# Tuning a nanobody against an Allomuricauda HPt domain

The starting design is a 121-residue nanobody modelled against a largely helical surface of an HPt domain-containing protein from Allomuricauda.

Target sequence: MATKITIQQFESQLKNAEQPFDIKNLLTECMGQVALLEELIRLFKQNVLEFIGNLKVHLTNEDMKGLAFACHKMKSGIKMMKAHGLLQIVEQIDLESKTGKDLKHLNFLYNHFIDEYSRLEKQIDRECDEMKNQ

Starting nanobody: EVQLVESGGGLVQPGGSLRLSCAASGSISNIWLMAWYRQAPGKGRELVAGITIRGRTAYADSVKGRFTISRDNAKNTLYLQMNSLRPEDTAVYYCAFVDFLADPGSGGRYWGQGTLVTVSS

Predicted complex (target, then binder):
């Protein structure tokens, strides 16, 4: 029996995320090299936009296998960016696409991903600007 | 899929030089970093040098000025020129391509088999 997470349960999981995003953790992974970090961020933004577009097509077509496949592929890049909040949302989309297949819940999660990404993108840009002005 | 094959390791005296090669096959359009890692006995694997698709390079402090990473796009080959070798450079050297979209179970990286470099005093 598939177990659905309610909107309130999902919001609680996001609030309980153990590690907020911090650009300095990524810079350490890049050996302190801003050039590597900038390339990683560029790839991240490019792939997130493609992911958002792909998910919209899959949702419109009610293509649950396509949703699951897209989520599976995107997890690596999200983990590489240490974007824990986005990871939790993608894992919930993946789970819902394989179990409950509730389109209303999937559309909620999709819009939540877009909202969380918008916040994260602004944070990334702000923190990168702060690093460059040192 | 990306497949990587290293060559060029061996035994060399301190102060000597070696050139490592890594022949790559497959798509590299989602690769963030093409890199050399090394692992000394009993230690973890550490990043030595990396080069991005756009040609930006980075080096560990311990090898700056002695090692040069480069790539020949026509031959799809990654190189590590190692000069002024020291006994502490002794390790198995691994070529890795860090793939933004790799299967999460792979740890985000494709690895070669490794090539042993021994710098004997």
């Amino acid at each position: 029996m598939a177990t659905k997470i309610t909107i309130q349960q999902f919001e609680s999981q996001l609030k309980n995320a153990e590690q907020p995003f911090d650009i300095k953790n990524l810079l350490t992974e890049c050996m302190g090299q801003v050039a590597l970090l900038e390339e990683l961020i560029r790839l991240f933004k490019q792939n997130v936009l493609e992911f958002i577009g792909n998910l919209k097509v899959h949702l419109t077509n009610e293509d649950m296998k396509g949703l699951a496949f897209a989520c599976h592929k995107m997890k690596s890049g999200i983990k590489m960016m240490k974007a824990h909040g986005l990871l939790q949302i993608v894992e919930q989309i993946d789970l819902e696409s394989k179990t409950g297949k509730d389109l209303k819940h999937l559309n909620f999660l999709y819009n939540h991903f877009i909202d969380e990404y918008s916040r994260l993108e602004k944070q990334i840009d702000r923190e990168c600007d702060e690093m460059k002005n040192q | 899929e990306v497949q990587l094959v290293e060559s060029g390791g061996g035994l060399v005296q301190p102060g000597g030089s070696l050139r490592l090669s890594c022949a790559a096959s497959g798509s590299i359009s989602n690769i963030w970093l093409m890199a050399w890692y090394r692992q000394a006995p009993g230690k973890g694997r550490e990043l030595v040098a990396g080069i991005t698709i756009r040609g930006r390079t980075a080096y560990a402090d311990s090898v700056k000025g002695r090692f040069t990473i480069s790539r020949d796009n026509a031959k799809n080959t990654l190189y590590l020129q190692m000069n002024s070798l020291r006994p502490e450079d002794t390790a198995v050297y691994y070529c890795a391509f860090v793939d933004f979209l790799a299967d999460p179970g792979s740890g985000g990286r494709y690895w070669g088999q490794g090539t042993l470099v021994t710098v004997s005093s």

Every structure and binding effect here is computed by structure prediction, and none is measured. Numbering runs sequentially along each chain, without an antibody scheme.

The nanobody's CDR3 sets F100 among target residues including L40, L43 and F44, then runs past target H72, K73 and S76. From CDR1, W32 lies against target C30, L36, E39, L40 and M80, while CDR2 covers the stretch from target Q33 to R42. Each mutant is made from the running best nanobody, initially this one.

## 1. Positions 54 and 100

This mutant combines R to A at position 54 with F to G at position 100. R54 touches target E39 and the like-charged R42, while F100 fills the hydrophobic patch. Scoring the pair suggests far poorer binding, so the starting design stays. No reliable placement emerges. Losing the ring is a plausible cause, though the substitutions are not separated.

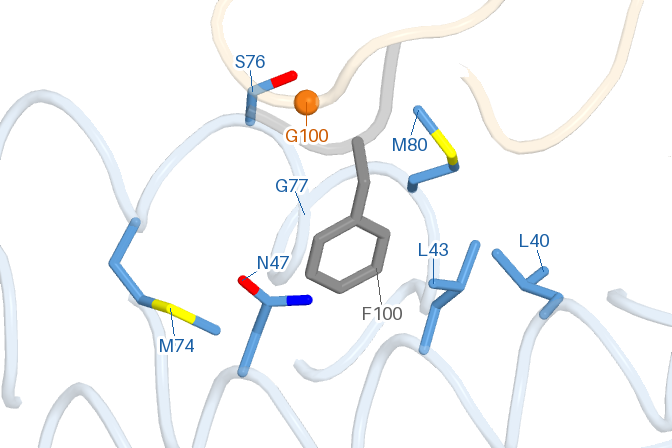
F to G at position 100, overlaid on the earlier pose near target L40, L43 and N47, with the old side chain gray, the new residue orange and the target blue. In every panel, a dashed line is a polar contact in that particular model; some don't hold up in repeat predictions, and the text doesn't count them.

## 2. Positions 59 and 101

Here Y to R at position 59 accompanies L to D at position 101. Y59 in CDR2 grazes target M31, and L101 rests against target K73. The pair is predicted to make the nanobody a better binder, and this becomes the running best.

D101 forms a salt bridge with target K73, while R59 remains peripheral. Nearby, F100 gains target M80 but loses M74 and its backbone hydrogen bond to S76; P104 gains target S76, and W32 loses target M80. Charge pairing is the likeliest benefit, but this mutant alone cannot assign credit.

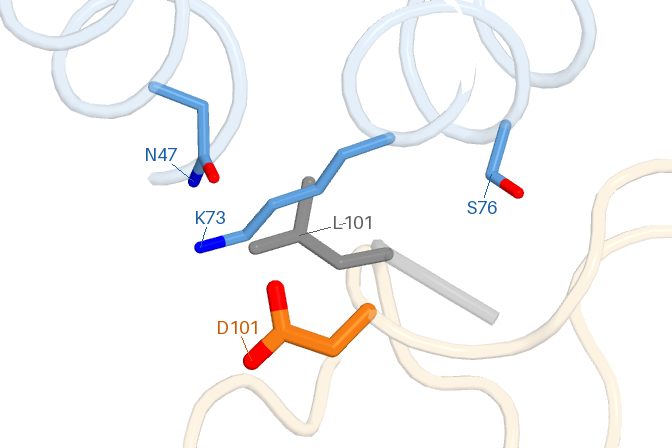
L to D at position 101, with target N47, K73 and S76.

## 3. Position 98

V to R at position 98 replaces a CDR3 valine lying against target M80. The computed result is a large loss in binding, and valine stays. The pose is uncertain, but a long, charged side chain probably suits this nonpolar contact poorly.

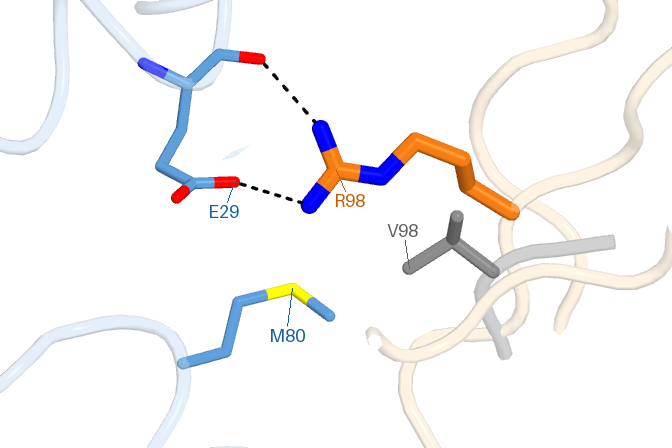
V to R at position 98, with target E29 and M80.

## 4. Position 101

D to F at position 101 exchanges the partner of target K73 for an aromatic ring. Scoring suggests much poorer binding, so aspartate is retained. There is no dependable geometry to inspect, though phenylalanine cannot form the salt bridge, which may explain the drop.

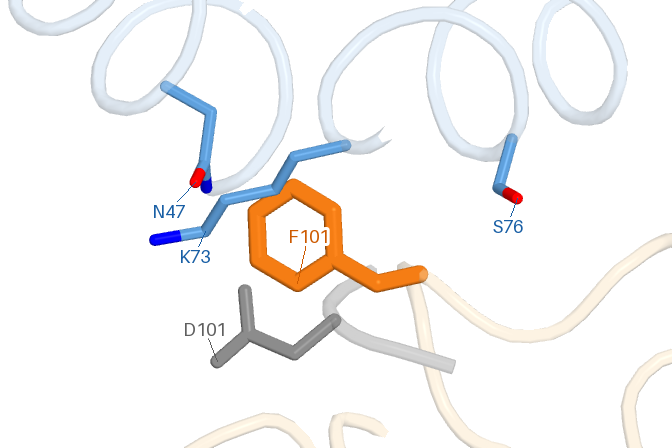
D to F at position 101, with target N47, K73 and S76.

## 5. Position 33

L to M at position 33 alters a CDR1 residue resting on target L36. The substitution is expected to strengthen binding and is carried forward. M33 only brushes target L36, so the contacts do not explain the gain.

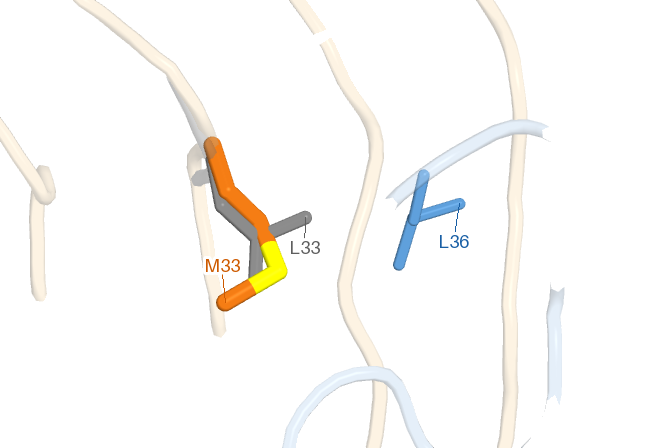
L to M at position 33, with target L36.

## 6. Positions 30 and 56

N to S at position 30 comes with R to S at position 56. In the running best, N30 hydrogen-bonds to target N47 and R56 leans on target A35. Predicted binding shows a large loss, and neither is kept. The docking is unresolved; serine may be too short at either site or both.

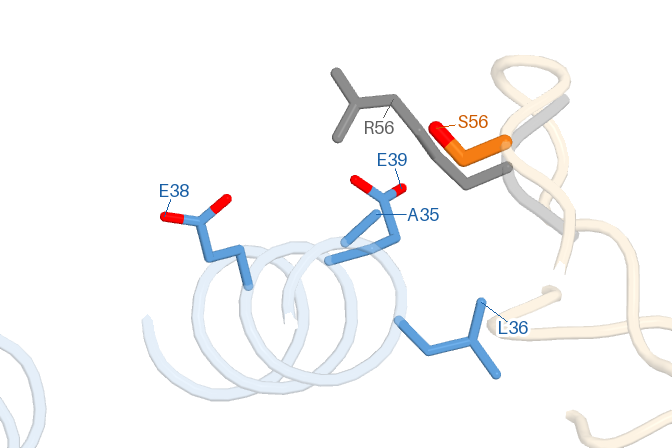
R to S at position 56, with target A35, L36, E38 and E39.

## 7. Positions 54 and 100

This mutant pairs R to N at position 54 with F to H at position 100. R54 meets target E39 near R42, and F100 contacts target L40, L43, F44, N47, G77 and M80. Scoring suggests far weaker binding, and both are dropped. No trustworthy pose results. Histidine may be too polar for this patch, although losing R54 could also contribute.

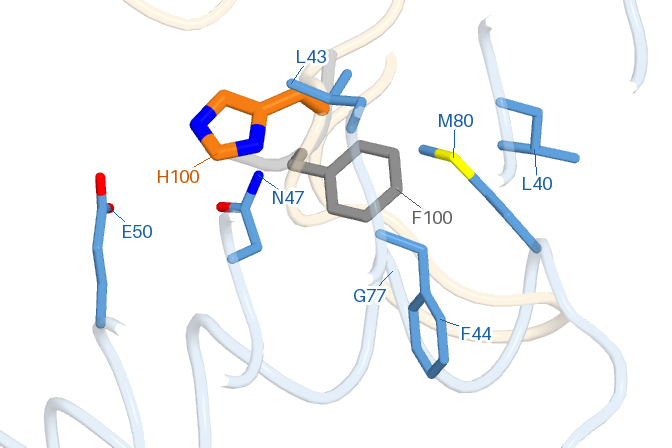
F to H at position 100, overlaid on the earlier pose near target L40, L43, F44 and M80.

## 8. Positions 32 and 99

W to K at position 32 joins D to L at position 99. W32 touches target C30, E39 and L40 and hydrogen-bonds to the backbone of target L36; D99 skims target S76 and M80. Together they are predicted to make a much weaker binder, leaving the running best unchanged. The arrangement is uncertain. Loss of the broad indole surface is a reasonable suspect, but it is not tested alone.

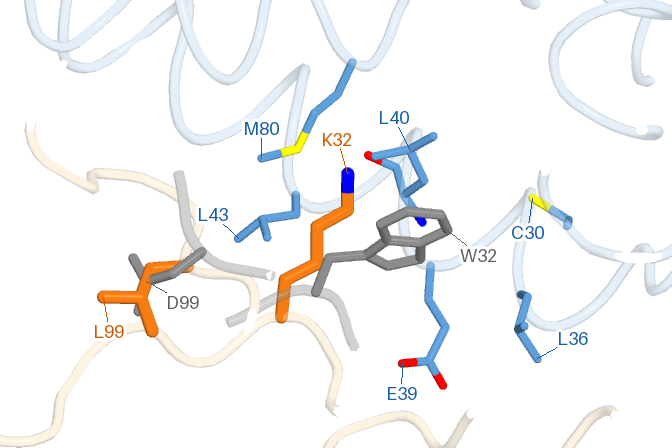
W to K at position 32 and D to L at position 99, overlaid on the earlier pose near target C30, L36, L40 and M80.

## 9. Positions 102 and 104

A to V at position 102 accompanies P to A at position 104. The A102 backbone hydrogen-bonds to target S76, and P104 nestles against target H72, K75 and S76. Computed binding falls far below the running best, so neither survives. With no settled pose, added bulk at 102 and a looser loop at 104 both remain possible causes.

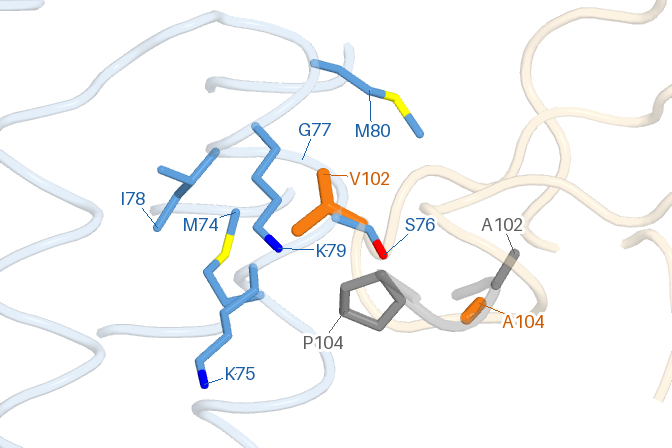
A to V at position 102 and P to A at position 104, overlaid on the earlier pose near target K75, S76 and K79.

## 10. Position 104

P to K at position 104 changes only the proline beside target H72, K75 and S76. Scoring suggests far poorer binding, and proline stays. The mutant cannot be placed reliably. The ring probably supplies a compact fit or holds the loop's shape, and lysine may additionally repel target K75.

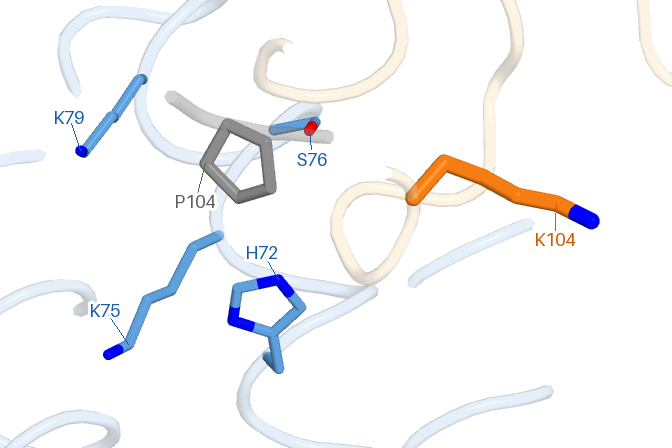
P to K at position 104, overlaid on the earlier pose near target H72, K75, S76 and K79.

## 11. Positions 104 and 108

P to Q at position 104 is combined with G to L at position 108. P104 meets target H72, K75 and S76, while G108 lightly touches target S76 and M80. The pair is expected to weaken binding greatly and is discarded. The geometry is unclear, but replacing either proline or glycine could reshape CDR3.

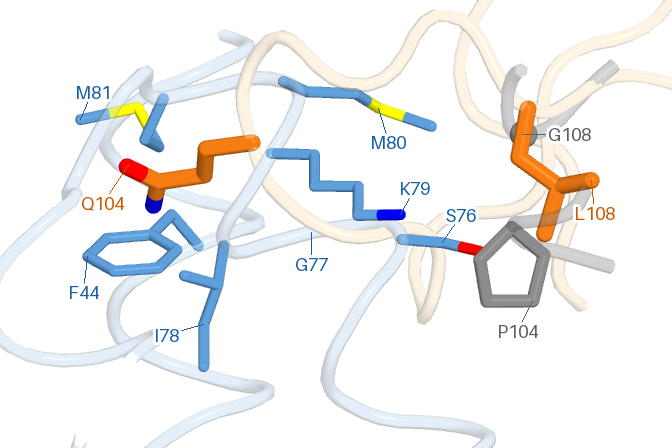
P to Q at position 104 and G to L at position 108, overlaid on the earlier pose near target S76, K79 and M80.

## 12. Position 104

P to L at position 104 offers target H72, K75 and S76 a different nonpolar neighbor. The modelled result is a large loss in binding, and proline is kept. No firm pose emerges. Since uncharged leucine also fares badly, proline's shape or backbone constraint seems a better explanation than charge alone.

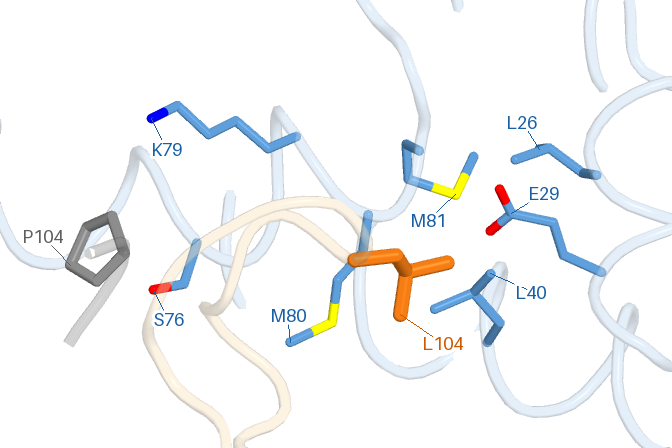
P to L at position 104, overlaid on the earlier pose near target S76, K79 and M80.

## 13. Positions 101 and 104

D to E at position 101 lengthens the acid paired with target K73, while P to G at position 104 removes the ring beside target H72, K75 and S76. Scoring suggests much poorer binding, and neither is adopted. The complex is poorly defined. Losing proline may suffice, so glutamate cannot be judged separately.

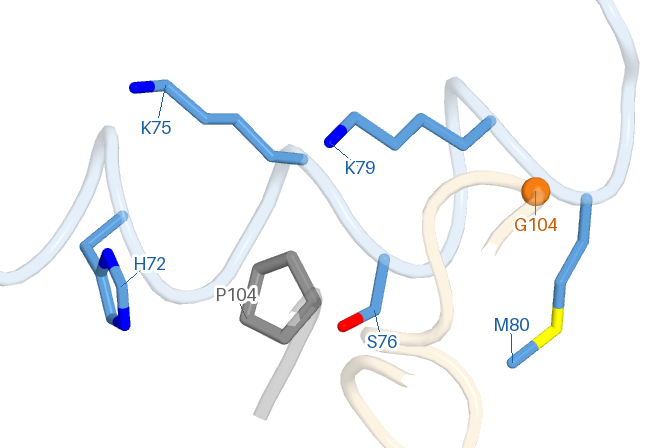
P to G at position 104, overlaid on the earlier pose near target H72, K75 and S76.

## 14. Positions 57 and 104

T to Q at position 57 comes with P to L at position 104. T57 grazes target Q33 and L36, and P104 sits against target H72, K75 and S76. The mutant is predicted to bind far less well and is set aside. Its placement is doubtful. Leucine at 104 is already costly alone, and Q57 evidently offers no rescue.

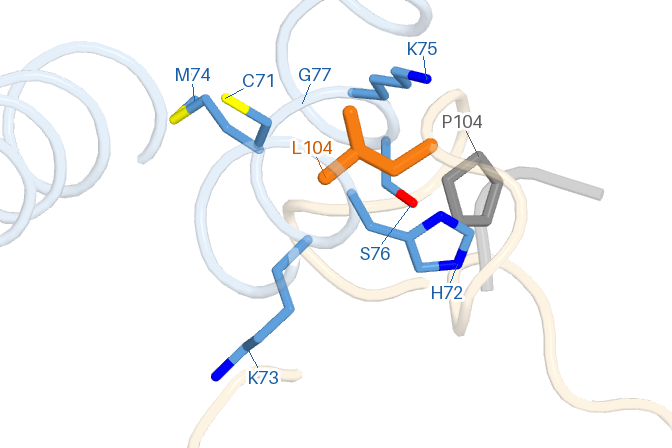
P to L at position 104, overlaid on the earlier pose near target H72, K73, K75 and S76.

## 15. Position 99

D to S at position 99 removes a charge in slight contact with target S76 and M80. The computed result is a gain in binding, making this the running best. S99 touches the same residues just as lightly, and binder A58 loses contact with target M31. These contacts do not explain the gain; a small neutral residue may suit the loop better.

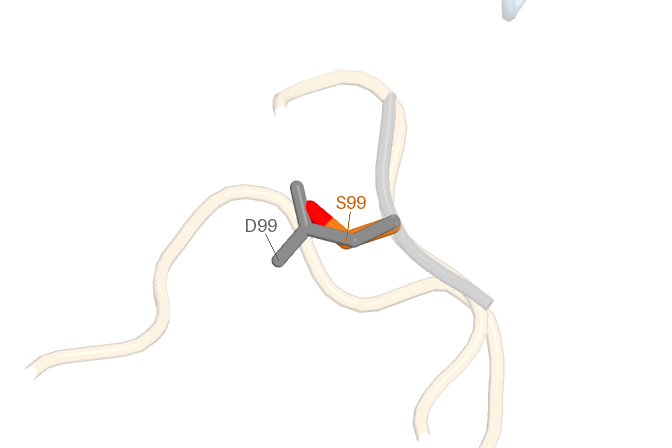
D to S at position 99, with no target residue close enough to draw.

## 16. Position 101

D to L at position 101 restores the starting residue in place of the aspartate bridging to target K73. Scoring suggests far poorer binding, so aspartate stays. L101 scarcely reaches target K73, and binder D103 loses its hydrogen bond to target H72. This isolated reversal supports the aspartate's value, probably through charge pairing that also steadies the loop.

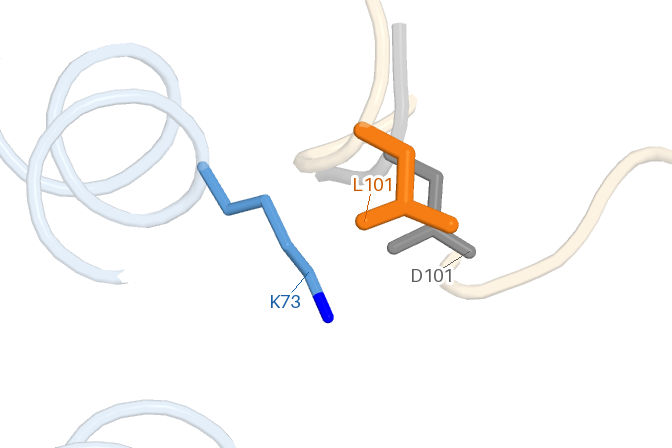
D to L at position 101, with target K73.

## 17. Position 100

F to Y at position 100 adds a hydroxyl to the ring contacting target L40, L43, F44, N47, G77 and M80. It is predicted to weaken binding greatly, and phenylalanine stays. Y100 loses target L40 but keeps the other contacts. The largely nonpolar site probably accommodates the extra polar group poorly.

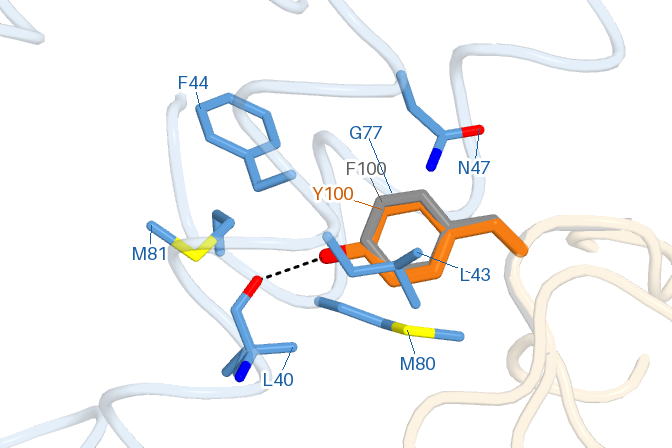
F to Y at position 100, with target L40, L43, F44, N47 and M80.

## What the target wants

The overall best carries L to M at position 33, Y to R at position 59, D to S at position 99 and L to D at position 101. Its interface is confidently modelled, and its predicted binding is far better than the starting design's.

Final nanobody: EVQLVESGGGLVQPGGSLRLSCAASGSISNIWMMAWYRQAPGKGRELVAGITIRGRTARADSVKGRFTISRDNAKNTLYLQMNSLRPEDTAVYYCAFVSFDADPGSGGRYWGQGTLVTVSS

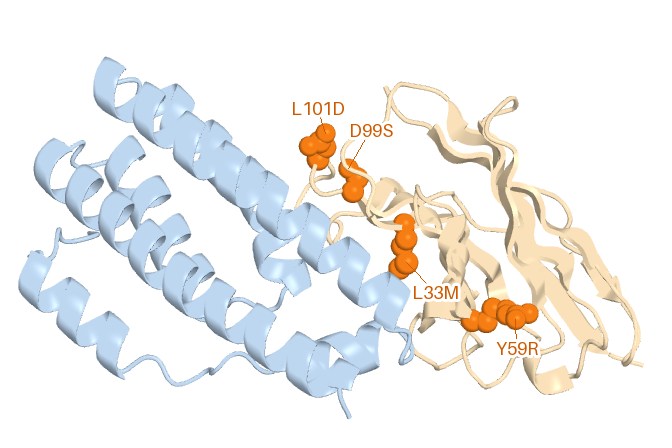
The final complex, with the target pale blue, the binder pale orange and side chains differing from the start as orange spheres.

The predictions favor a CDR3 with phenylalanine at 100 against target L40, L43 and F44, aspartate at 101 opposite target K73, proline at 104 beside target H72, K75 and S76, and a compact nonpolar valine at 98 against target M80. Single substitutions support each. They also favor methionine at 33 and serine at 99, for reasons the contacts leave open.

Binder N30, W32, R54, R56 and A102 make contacts that seem worth preserving, though they are changed only in pairs, and R59 has no separately demonstrated benefit. The predictions argue against arginine at 98, added polarity on the ring at 100, hydrophobic replacements at 101 and giving up proline at 104.